# Side-chain variants of a minibinder against a bacterial DUF1844 protein

The target was a bacterial DUF1844 domain-containing protein.

Target sequence: MSEKAVLPEVTFTTFIMSLNTSCLVCLGELPEPSSGETKKDLACAKHTIDTLEMLKQKTKGNLEKEEEDLLSHILYDLKMRYVKALK

Starting minibinder: SYLEREKQKMLAYIDIVIEFSARDIAGYKADLEEIGDKDPDLREATETRVIAYTLSIKLAKQMRRVVTESPSLELIAAARGFIRPGQ

In silico complex, binder last:
């Protein structure tokens, strides 16, 4: 068996988690990877949250319970962080 | 060199993601102790957040191995794109 280093497998779950990380960068909770700087870009954060909401609607009734729970709770968490960042 | 600097920036960022995720897990686990069995829905939501950030650590470690073992500007860019889809 080869244990070569590979990028994470692309699944619904890994894609949702990458959007979560991207949104945290937009919210200023994580630094921008290329510059190392931390800045709030609330338009970017909202766009990412809207993308996740669209995915939730498009996948309604077609997700495993674990996938649905993850998407719903990540979306809720990011919305709470977004409201906090407005203040 | 330029490649070595870009590699080190990406590794530093990945380590920040791991630390952030670990800190969030600790907070959610403390929340689980406070919630107990009083609010089953909130408990399940909080447990899902622990699972989400545990997955975040797993994915970040996988990406760290890729950047460490196969450094190239293309692969560093691919790792960056995994964090910020559509960028």
């Amino acid at each position: 068996m080869s244990e070569k280093a590979v990028l994470p497998e692309v699944t619904f779950t890994t894609f949702i988690m990458s959007l979560n990380t991207s949104c945290l960068v937009c919210l200023g909770e994580l630094p921008e990877p290329s510059s190392g700087e931390t800045k709030k870009d609330l338009a970017c954060a909202k766009h990412t949250i809207d993308t996740l909401e669209m995915l939730k609607q498009k996948t309604k009734g077609n997700l495993e319970k674990e996938e649905e729970d993850l998407l719903s709770h990540i979306l809720y968490d990011l919305k709470m962080r977004y409201v906090k960042a407005l203040k | 060199s330029y490649l070595e600097r870009e590699k080190q920036k990406m590794l530093a960022y990945i380590d920040i993601v791991i630390e952030f995720s670990a800190r969030d897990i600790a907070g959610y686990k403390a929340d689980l102790e406070e919630i107990g069995d009083k609010d089953p829905d909130l408990r399940e939501a909080t447990e899902t957040r622990v699972i989400a950030y545990t997955l975040s650590i797993k994915l970040a470690k996988q990406m760290r191995r890729v950047v460490t073992e196969s450094p190239s500007l293309e692969l560093i860019a691919a790792a960056r794109g995994f964090i910020r889809p559509g960028q």

All structures and outcomes described here came from computation, and none was measured by experiment.

## 1. Arg49→Lys

Arg49, in the binder's second helix, lay against the target's Tyr76. The Arg49→Lys mutation seemed to hurt predicted binding, and the starting design remained the current lead. The variant could not be placed reliably on the target. Since lysine kept the positive charge, arginine's reach or flat guanidinium group may have been what mattered.

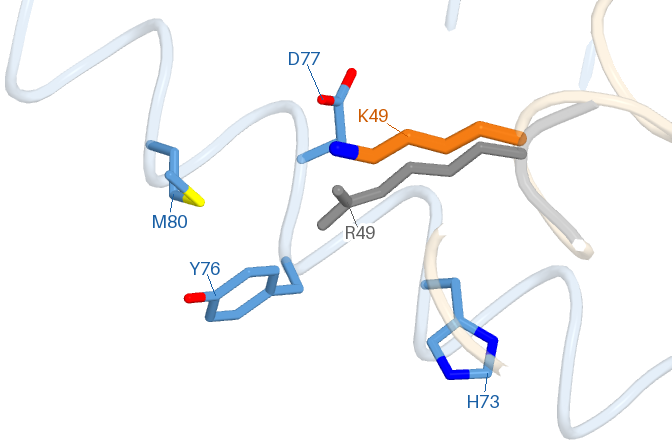
Arg49→Lys laid onto the earlier design's pose, with the old side chain gray, the new one orange, and target His73, Tyr76, Asp77 and Met80 blue. Only one of the repeated predictions is pictured each time, with dashes for its possible hydrogen bonds; the text goes by what most predictions agree on, which may be fewer bonds.

## 2. Gln62→Glu

Further along that helix, Gln62 hydrogen-bonded to the backbone of target Val6 and touched Leu7 and Pro8. The binder bearing Gln62→Glu was predicted to underperform the current lead and was set aside. No dependable model of the complex emerged. Glutamate has nearly glutamine's shape, which suggested that negative charge was unwelcome beside this target loop.

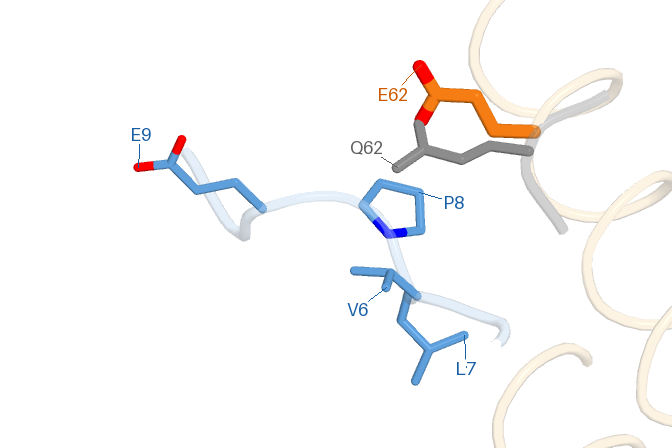
Gln62→Glu beside target Val6, Leu7, Pro8 and Glu9.

## 3. Ile83→Phe

Ile83, in the binder's third helix, rested on target Thr21. With Ile83→Phe in place, predicted binding rose sharply, and the variant became the current lead. Phenylalanine still met Thr21, perhaps covering it more fully with its broad ring. Elsewhere, binder Tyr13 gained a hydrogen bond to the backbone of target Pro31 and contact with Glu32, binder Met63 reached target Leu7, and binder Pro85 left target Phe15. A subtle reseating of the binder may therefore have contributed.

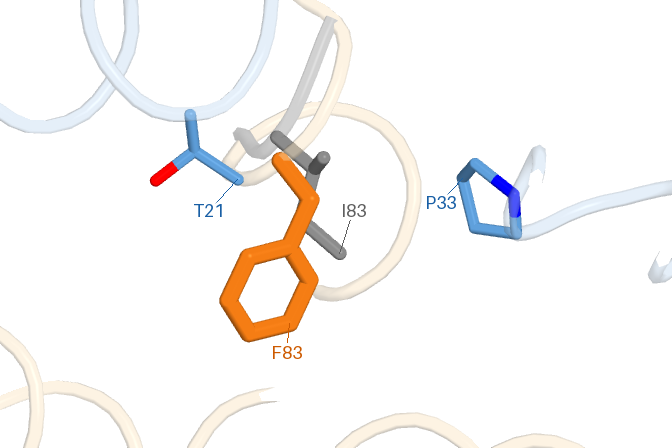
Ile83→Phe with target Thr21 and Pro33.

## 4. Ala52→Ile and Met63→Val

In the binder's second helix, Ala52 touched target Met17 and Ile74, while Met63 touched target Leu7 and Pro8. Ala52→Ile and Met63→Val together gave a predicted improvement over the current lead, and both were carried forward. Ile52 added contact with target His73, and Val63 kept its predecessor's partners. Binder Glu44 no longer sat near the like-charged target Asp69, although binder Gln62 and Leu75 lost interactions with target Leu7. Fuller hydrophobic packing at position 52 was a plausible cause, but neither mutation was tested alone.

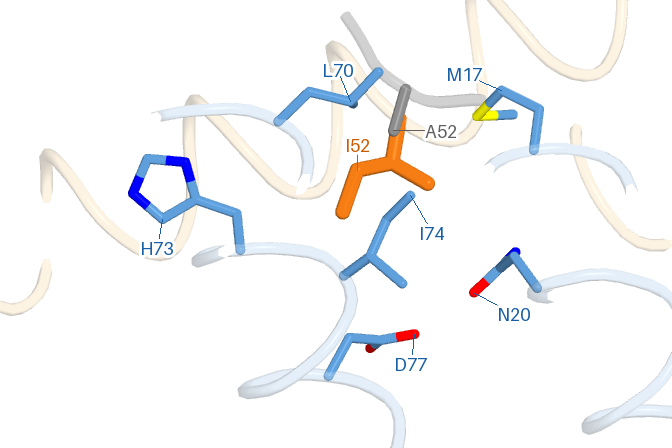
Ala52→Ile among target Met17, Asn20, Leu70, His73, Ile74 and Asp77.

## 5. Gln62→Met

Binder Gln62 now touched target Pro8 and still bonded to the Val6 backbone. With Gln62→Met, modelled binding ended up about as before, and the mutation was not kept. Methionine retained the Pro8 contact without the hydrogen bond. That bond thus appeared dispensable, supporting charge as the reason glutamate had fared badly.

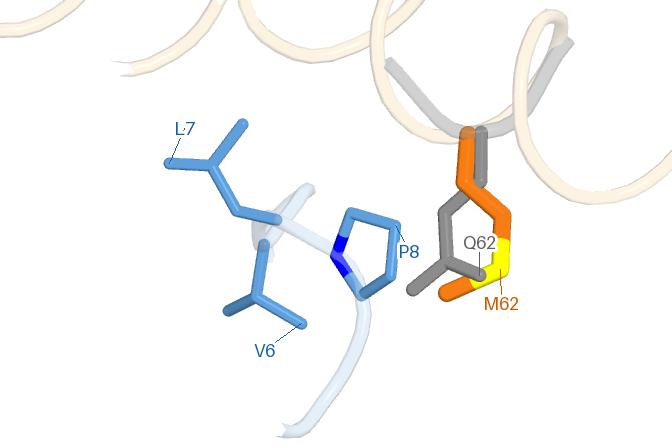
Gln62→Met beside target Val6, Leu7 and Pro8.

## 6. Tyr28→Asn

Tyr28, in the binder's first helix, hydrogen-bonded to target Asp77 and Arg81. Tyr28→Asn seemed to do nothing to predicted binding, so the current lead stood. The shorter asparagine made no lasting contact, and binder Arg49 lost its salt bridge to Asp77. These polar interactions may have offered little net benefit over contact with water.

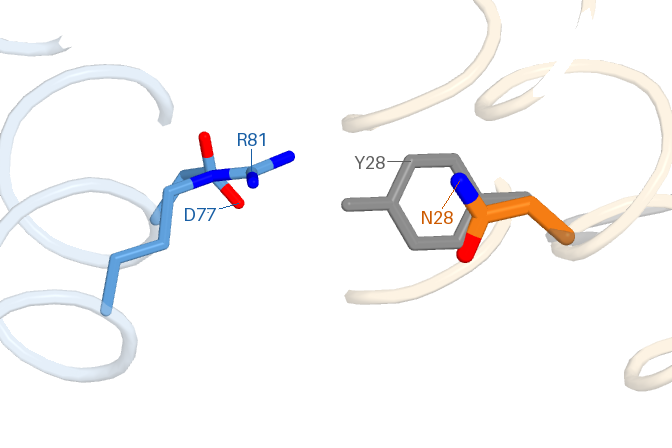
Tyr28→Asn with target Asp77 and Arg81.

## 7. Ile52→Leu

Binder Ile52 sat against target Met17, His73 and Ile74. The binder bearing Ile52→Leu performed like the current lead in the predictions, and isoleucine stayed. Leucine held Met17 and Ile74 while trading His73 for Asp77, suggesting that the site accepted either branching pattern in a hydrophobic side chain of this size.

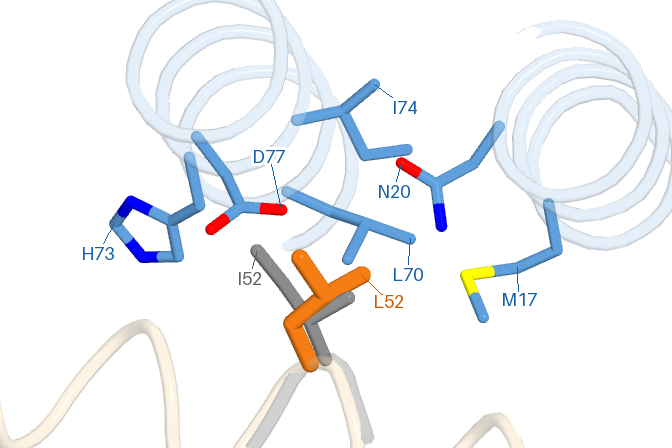
Ile52→Leu among target Met17, Asn20, Leu70, His73, Ile74 and Asp77.

## 8. Tyr53→Ile

The neighbouring binder residue, Tyr53, leaned on target Leu24 and hydrogen-bonded to Asp77 and Arg81. With Tyr53→Ile in place, computed binding fell, so tyrosine was retained. Isoleucine found no stable partner, and binder Phe20 also lost touch with Leu24. Unlike Tyr28, this tyrosine combined polar bonds with hydrophobic packing, which probably made it harder to spare.

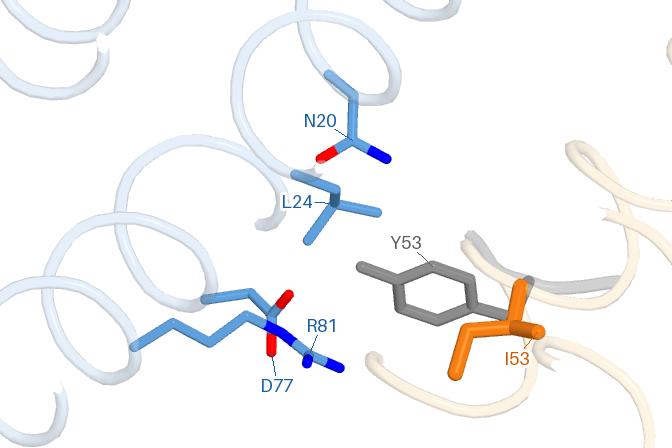
Tyr53→Ile with target Asn20, Leu24, Asp77 and Arg81.

## 9. Arg80→Glu

Arg80, in the binder's third helix, lay along target Pro33 and Ser34. Arg80→Glu gave a binder expected to be on par with the current lead and was not adopted. Glutamate touched the same loop residues, so the contact apparently depended little on the sign of the charge.

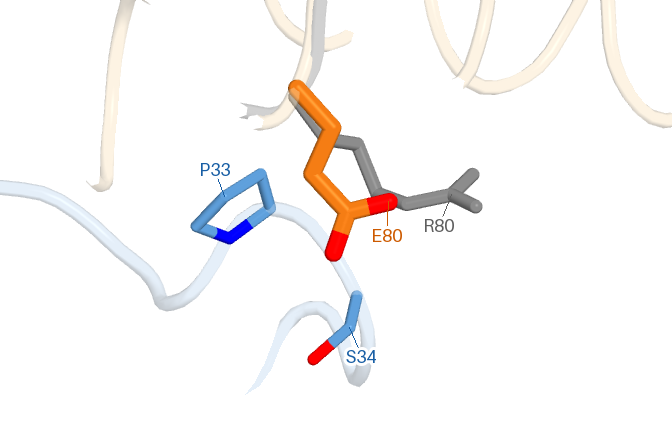
Arg80→Glu beside target Pro33 and Ser34.

## 10. Ala78→Met

Ala78, in the same binder helix, only grazed target Leu7. After Ala78→Met, the design was predicted to bind about as well as before, and alanine stayed. Methionine settled against Leu7, as did binder Leu75, but further packing on this loop residue seemed to bring little.

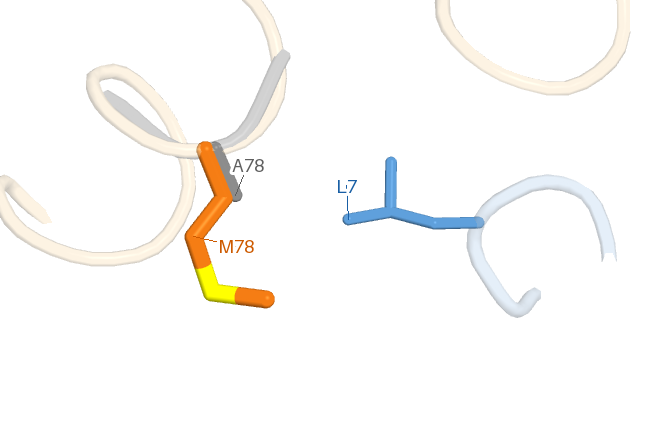
Ala78→Met beside target Leu7.

## 11. Thr48→Gly

Thr48, in the binder's second helix, pressed against target His73. The Thr48→Gly mutation seemed to help predicted binding and became part of the current lead. Glycine scarcely reached His73, while binder Arg49 and Ile52 gained packing against target Asp77. Removing the branched side chain may have let the helices sit closer, despite glycine's usual cost to helix stability. Similar Asp77 contacts had appeared in neutral variants, however, so they did not fully explain the gain.

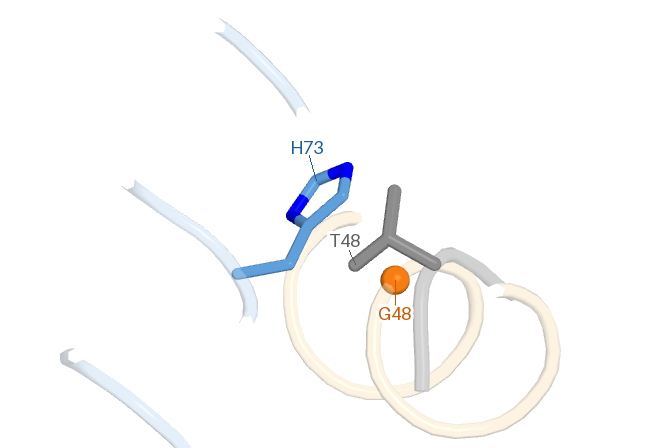
Thr48→Gly beside target His73.

## 12. Ala78→Met alongside Gly48

In the new lead, binder Ala78 still made only glancing contact with target Leu7. The binder bearing Ala78→Met was computed to perform like the current lead and was again passed over. Methionine lay against Leu7 as in trial 10, showing that an added contact need not improve a prediction.

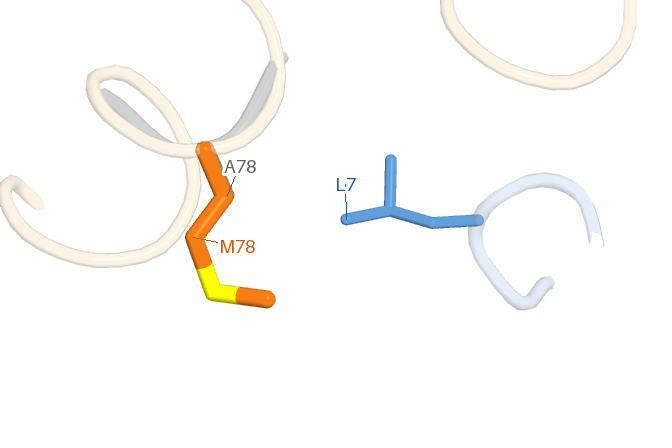
Ala78→Met with target Leu7.

## 13. Ile16→Val

Ile16, in the binder's first helix, touched target Pro31. With Ile16→Val in place, predicted binding stayed level, and the current lead was unchanged. Valine still reached the proline ring, so isoleucine's extra carbon appeared unnecessary.

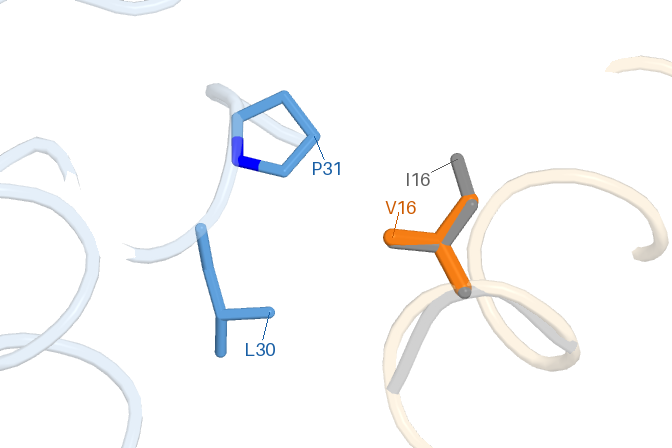
Ile16→Val beside target Leu30 and Pro31.

## 14. Arg84→His

Arg84, in the loop after the binder's third helix, hydrogen-bonded to target Ser22, touched Val25 and Pro33, and formed a salt bridge with Glu32. Arg84→His yielded a predicted match for the current lead and was not kept. Histidine preserved the hydrogen bond and packing but met Glu32 without a salt bridge, and binder Tyr13 lost its Glu32 contact. The ion pair was probably not essential.

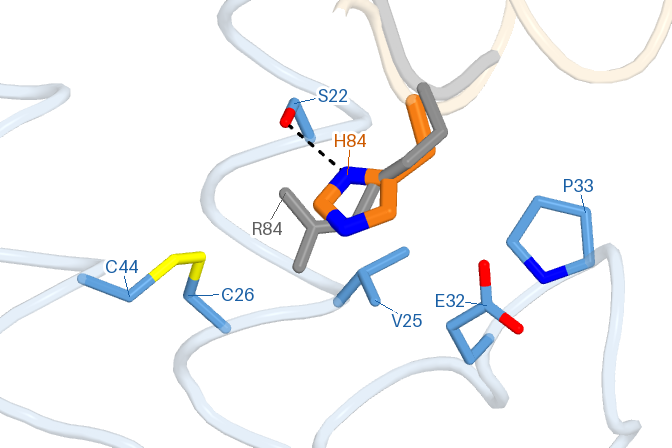
Arg84→His among target Ser22, Val25, Cys26, Glu32, Pro33 and Cys44.

## 15. Gln62→Trp and Phe82→Ala

Binder Gln62 and third-helix Phe82 both touched target Pro8; the former bonded to the target's Val6 backbone, and the latter's backbone bonded to target Ser18. With Gln62→Trp and Phe82→Ala, modelled binding ended up much as before, and neither was retained. Tryptophan kept glutamine's interactions and added target Leu7, whereas alanine merely brushed Ser18. Both mutations may have been neutral, or a gain may have offset a loss.

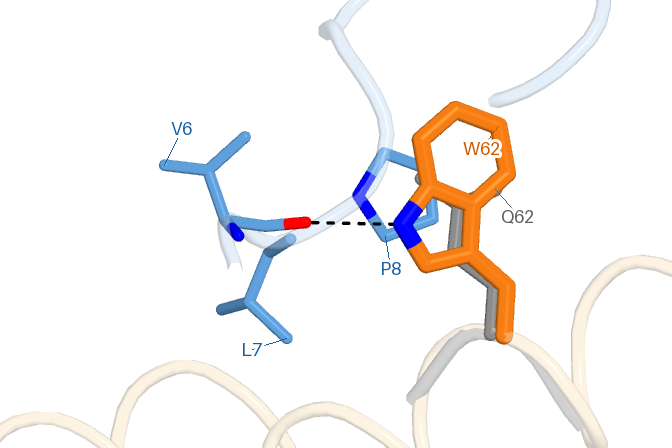
Gln62→Trp beside target Val6, Leu7 and Pro8.

## 16. Ile16→Glu

Binder Ile16 still rested on target Pro31. Ile16→Glu seemed to make no difference to predicted binding, and isoleucine stayed. Glutamate only skimmed target Leu30 and Pro31. Together with the valine result, this suggested that position 16 contributed little.

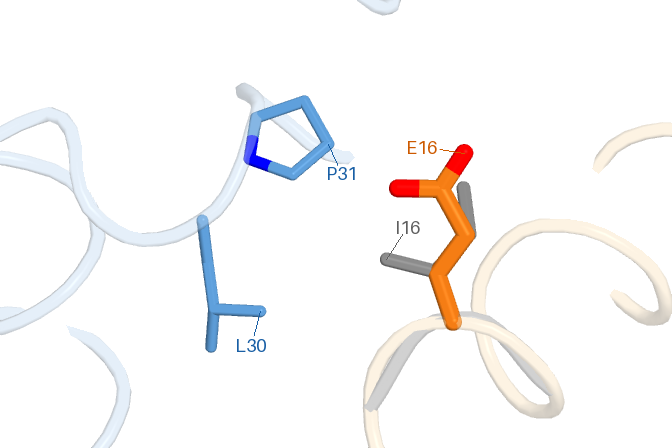
Ile16→Glu beside target Leu30 and Pro31.

## 17. Phe83→Tyr

Binder Phe83 lay on target Thr21. The binder bearing Phe83→Tyr was predicted to perform like the current lead, which kept its place. Tyrosine maintained that contact. Binder Phe82 gained packing with target Ser18 and binder Arg84 bonded to the target's Ser22 backbone, while binder Leu59 left target Thr14. The aromatic ring was likely the useful feature, with the hydroxyl simply tolerated.

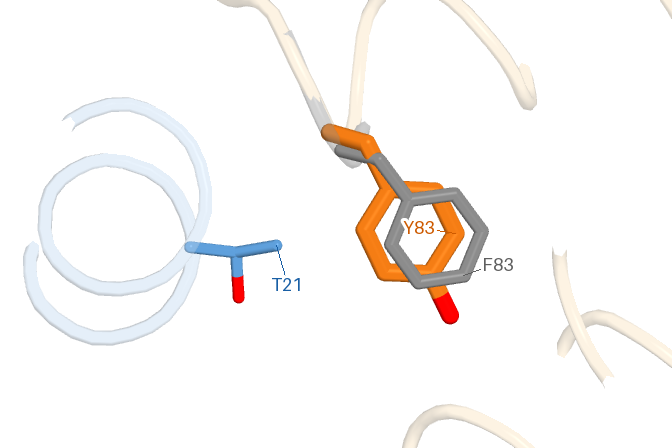
Phe83→Tyr beside target Thr21.

## 18. Tyr13→Lys and Val66→Lys

Tyr13, in the binder's first helix, covered target Pro31, Glu32 and Pro33 and bonded to the Pro31 backbone. Val66, in its second helix, touched target Ala5, Val6 and Leu7. With Tyr13→Lys and Val66→Lys in place, predicted binding fell, and both were discarded. Lys13 touched only Pro33, bonding to its backbone, and Lys66 only Leu7. Binder Gln62 lost its hold on target Val6 and Pro8, and binder Phe82 its bond to target Ser18, although binder Leu75 and Ala78 gained contacts. Poorer nonpolar packing on the two target loops was a likely cause, but the two lysines' effects could not be separated.

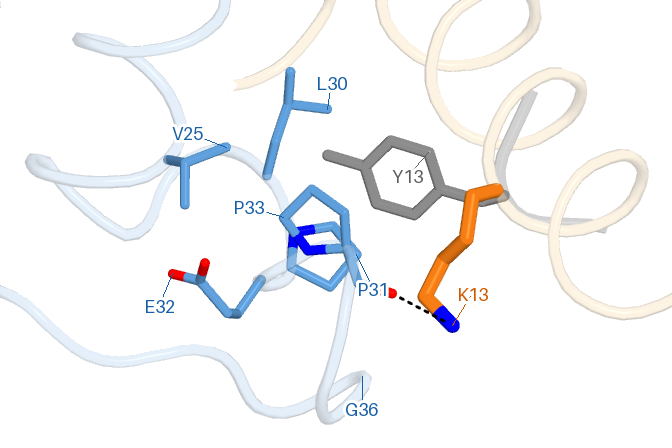
Tyr13→Lys among target Val25, Leu30, Pro31, Glu32, Pro33 and Gly36.

## What the predictions favored

The best design was that of trial 11, which carried Thr48→Gly, Ala52→Ile, Met63→Val and Ile83→Phe. Its interface was modelled with confidence, and it was predicted to bind far better than the starting design.

Final minibinder: SYLEREKQKMLAYIDIVIEFSARDIAGYKADLEEIGDKDPDLREATEGRVIIYTLSIKLAKQVRRVVTESPSLELIAAARGFFRPGQ

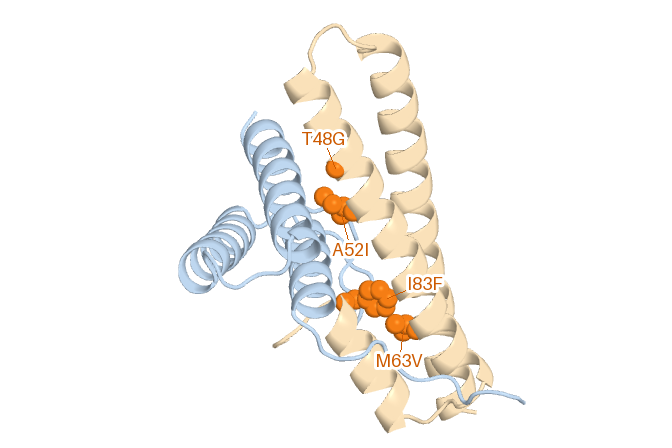
The whole final complex, with the target pale blue, the binder pale orange, and side chains that differ from the start as orange spheres.

Against the target's helices, the predictions favored an aromatic ring at binder position 83, over target Thr21, and glycine rather than threonine at 48, opposite target His73. They also favored isoleucine or leucine at 52, against target Met17 and Ile74, although these were only tested alongside binder Val63. Binder Arg49, beside target Tyr76, appeared worth preserving, as did binder Tyr53, which spanned target Leu24, Asp77 and Arg81.

Against the target's loops, the predictions favored an uncharged residue at binder position 62 and the pairing of Tyr13 with Val66. Binder positions 16, 28, 78, 80 and 84 tolerated the substitutions tried. The choices to avoid, as computed, were lysine at 49, isoleucine at 53, glutamate at 62, and lysines at 13 and 66 together.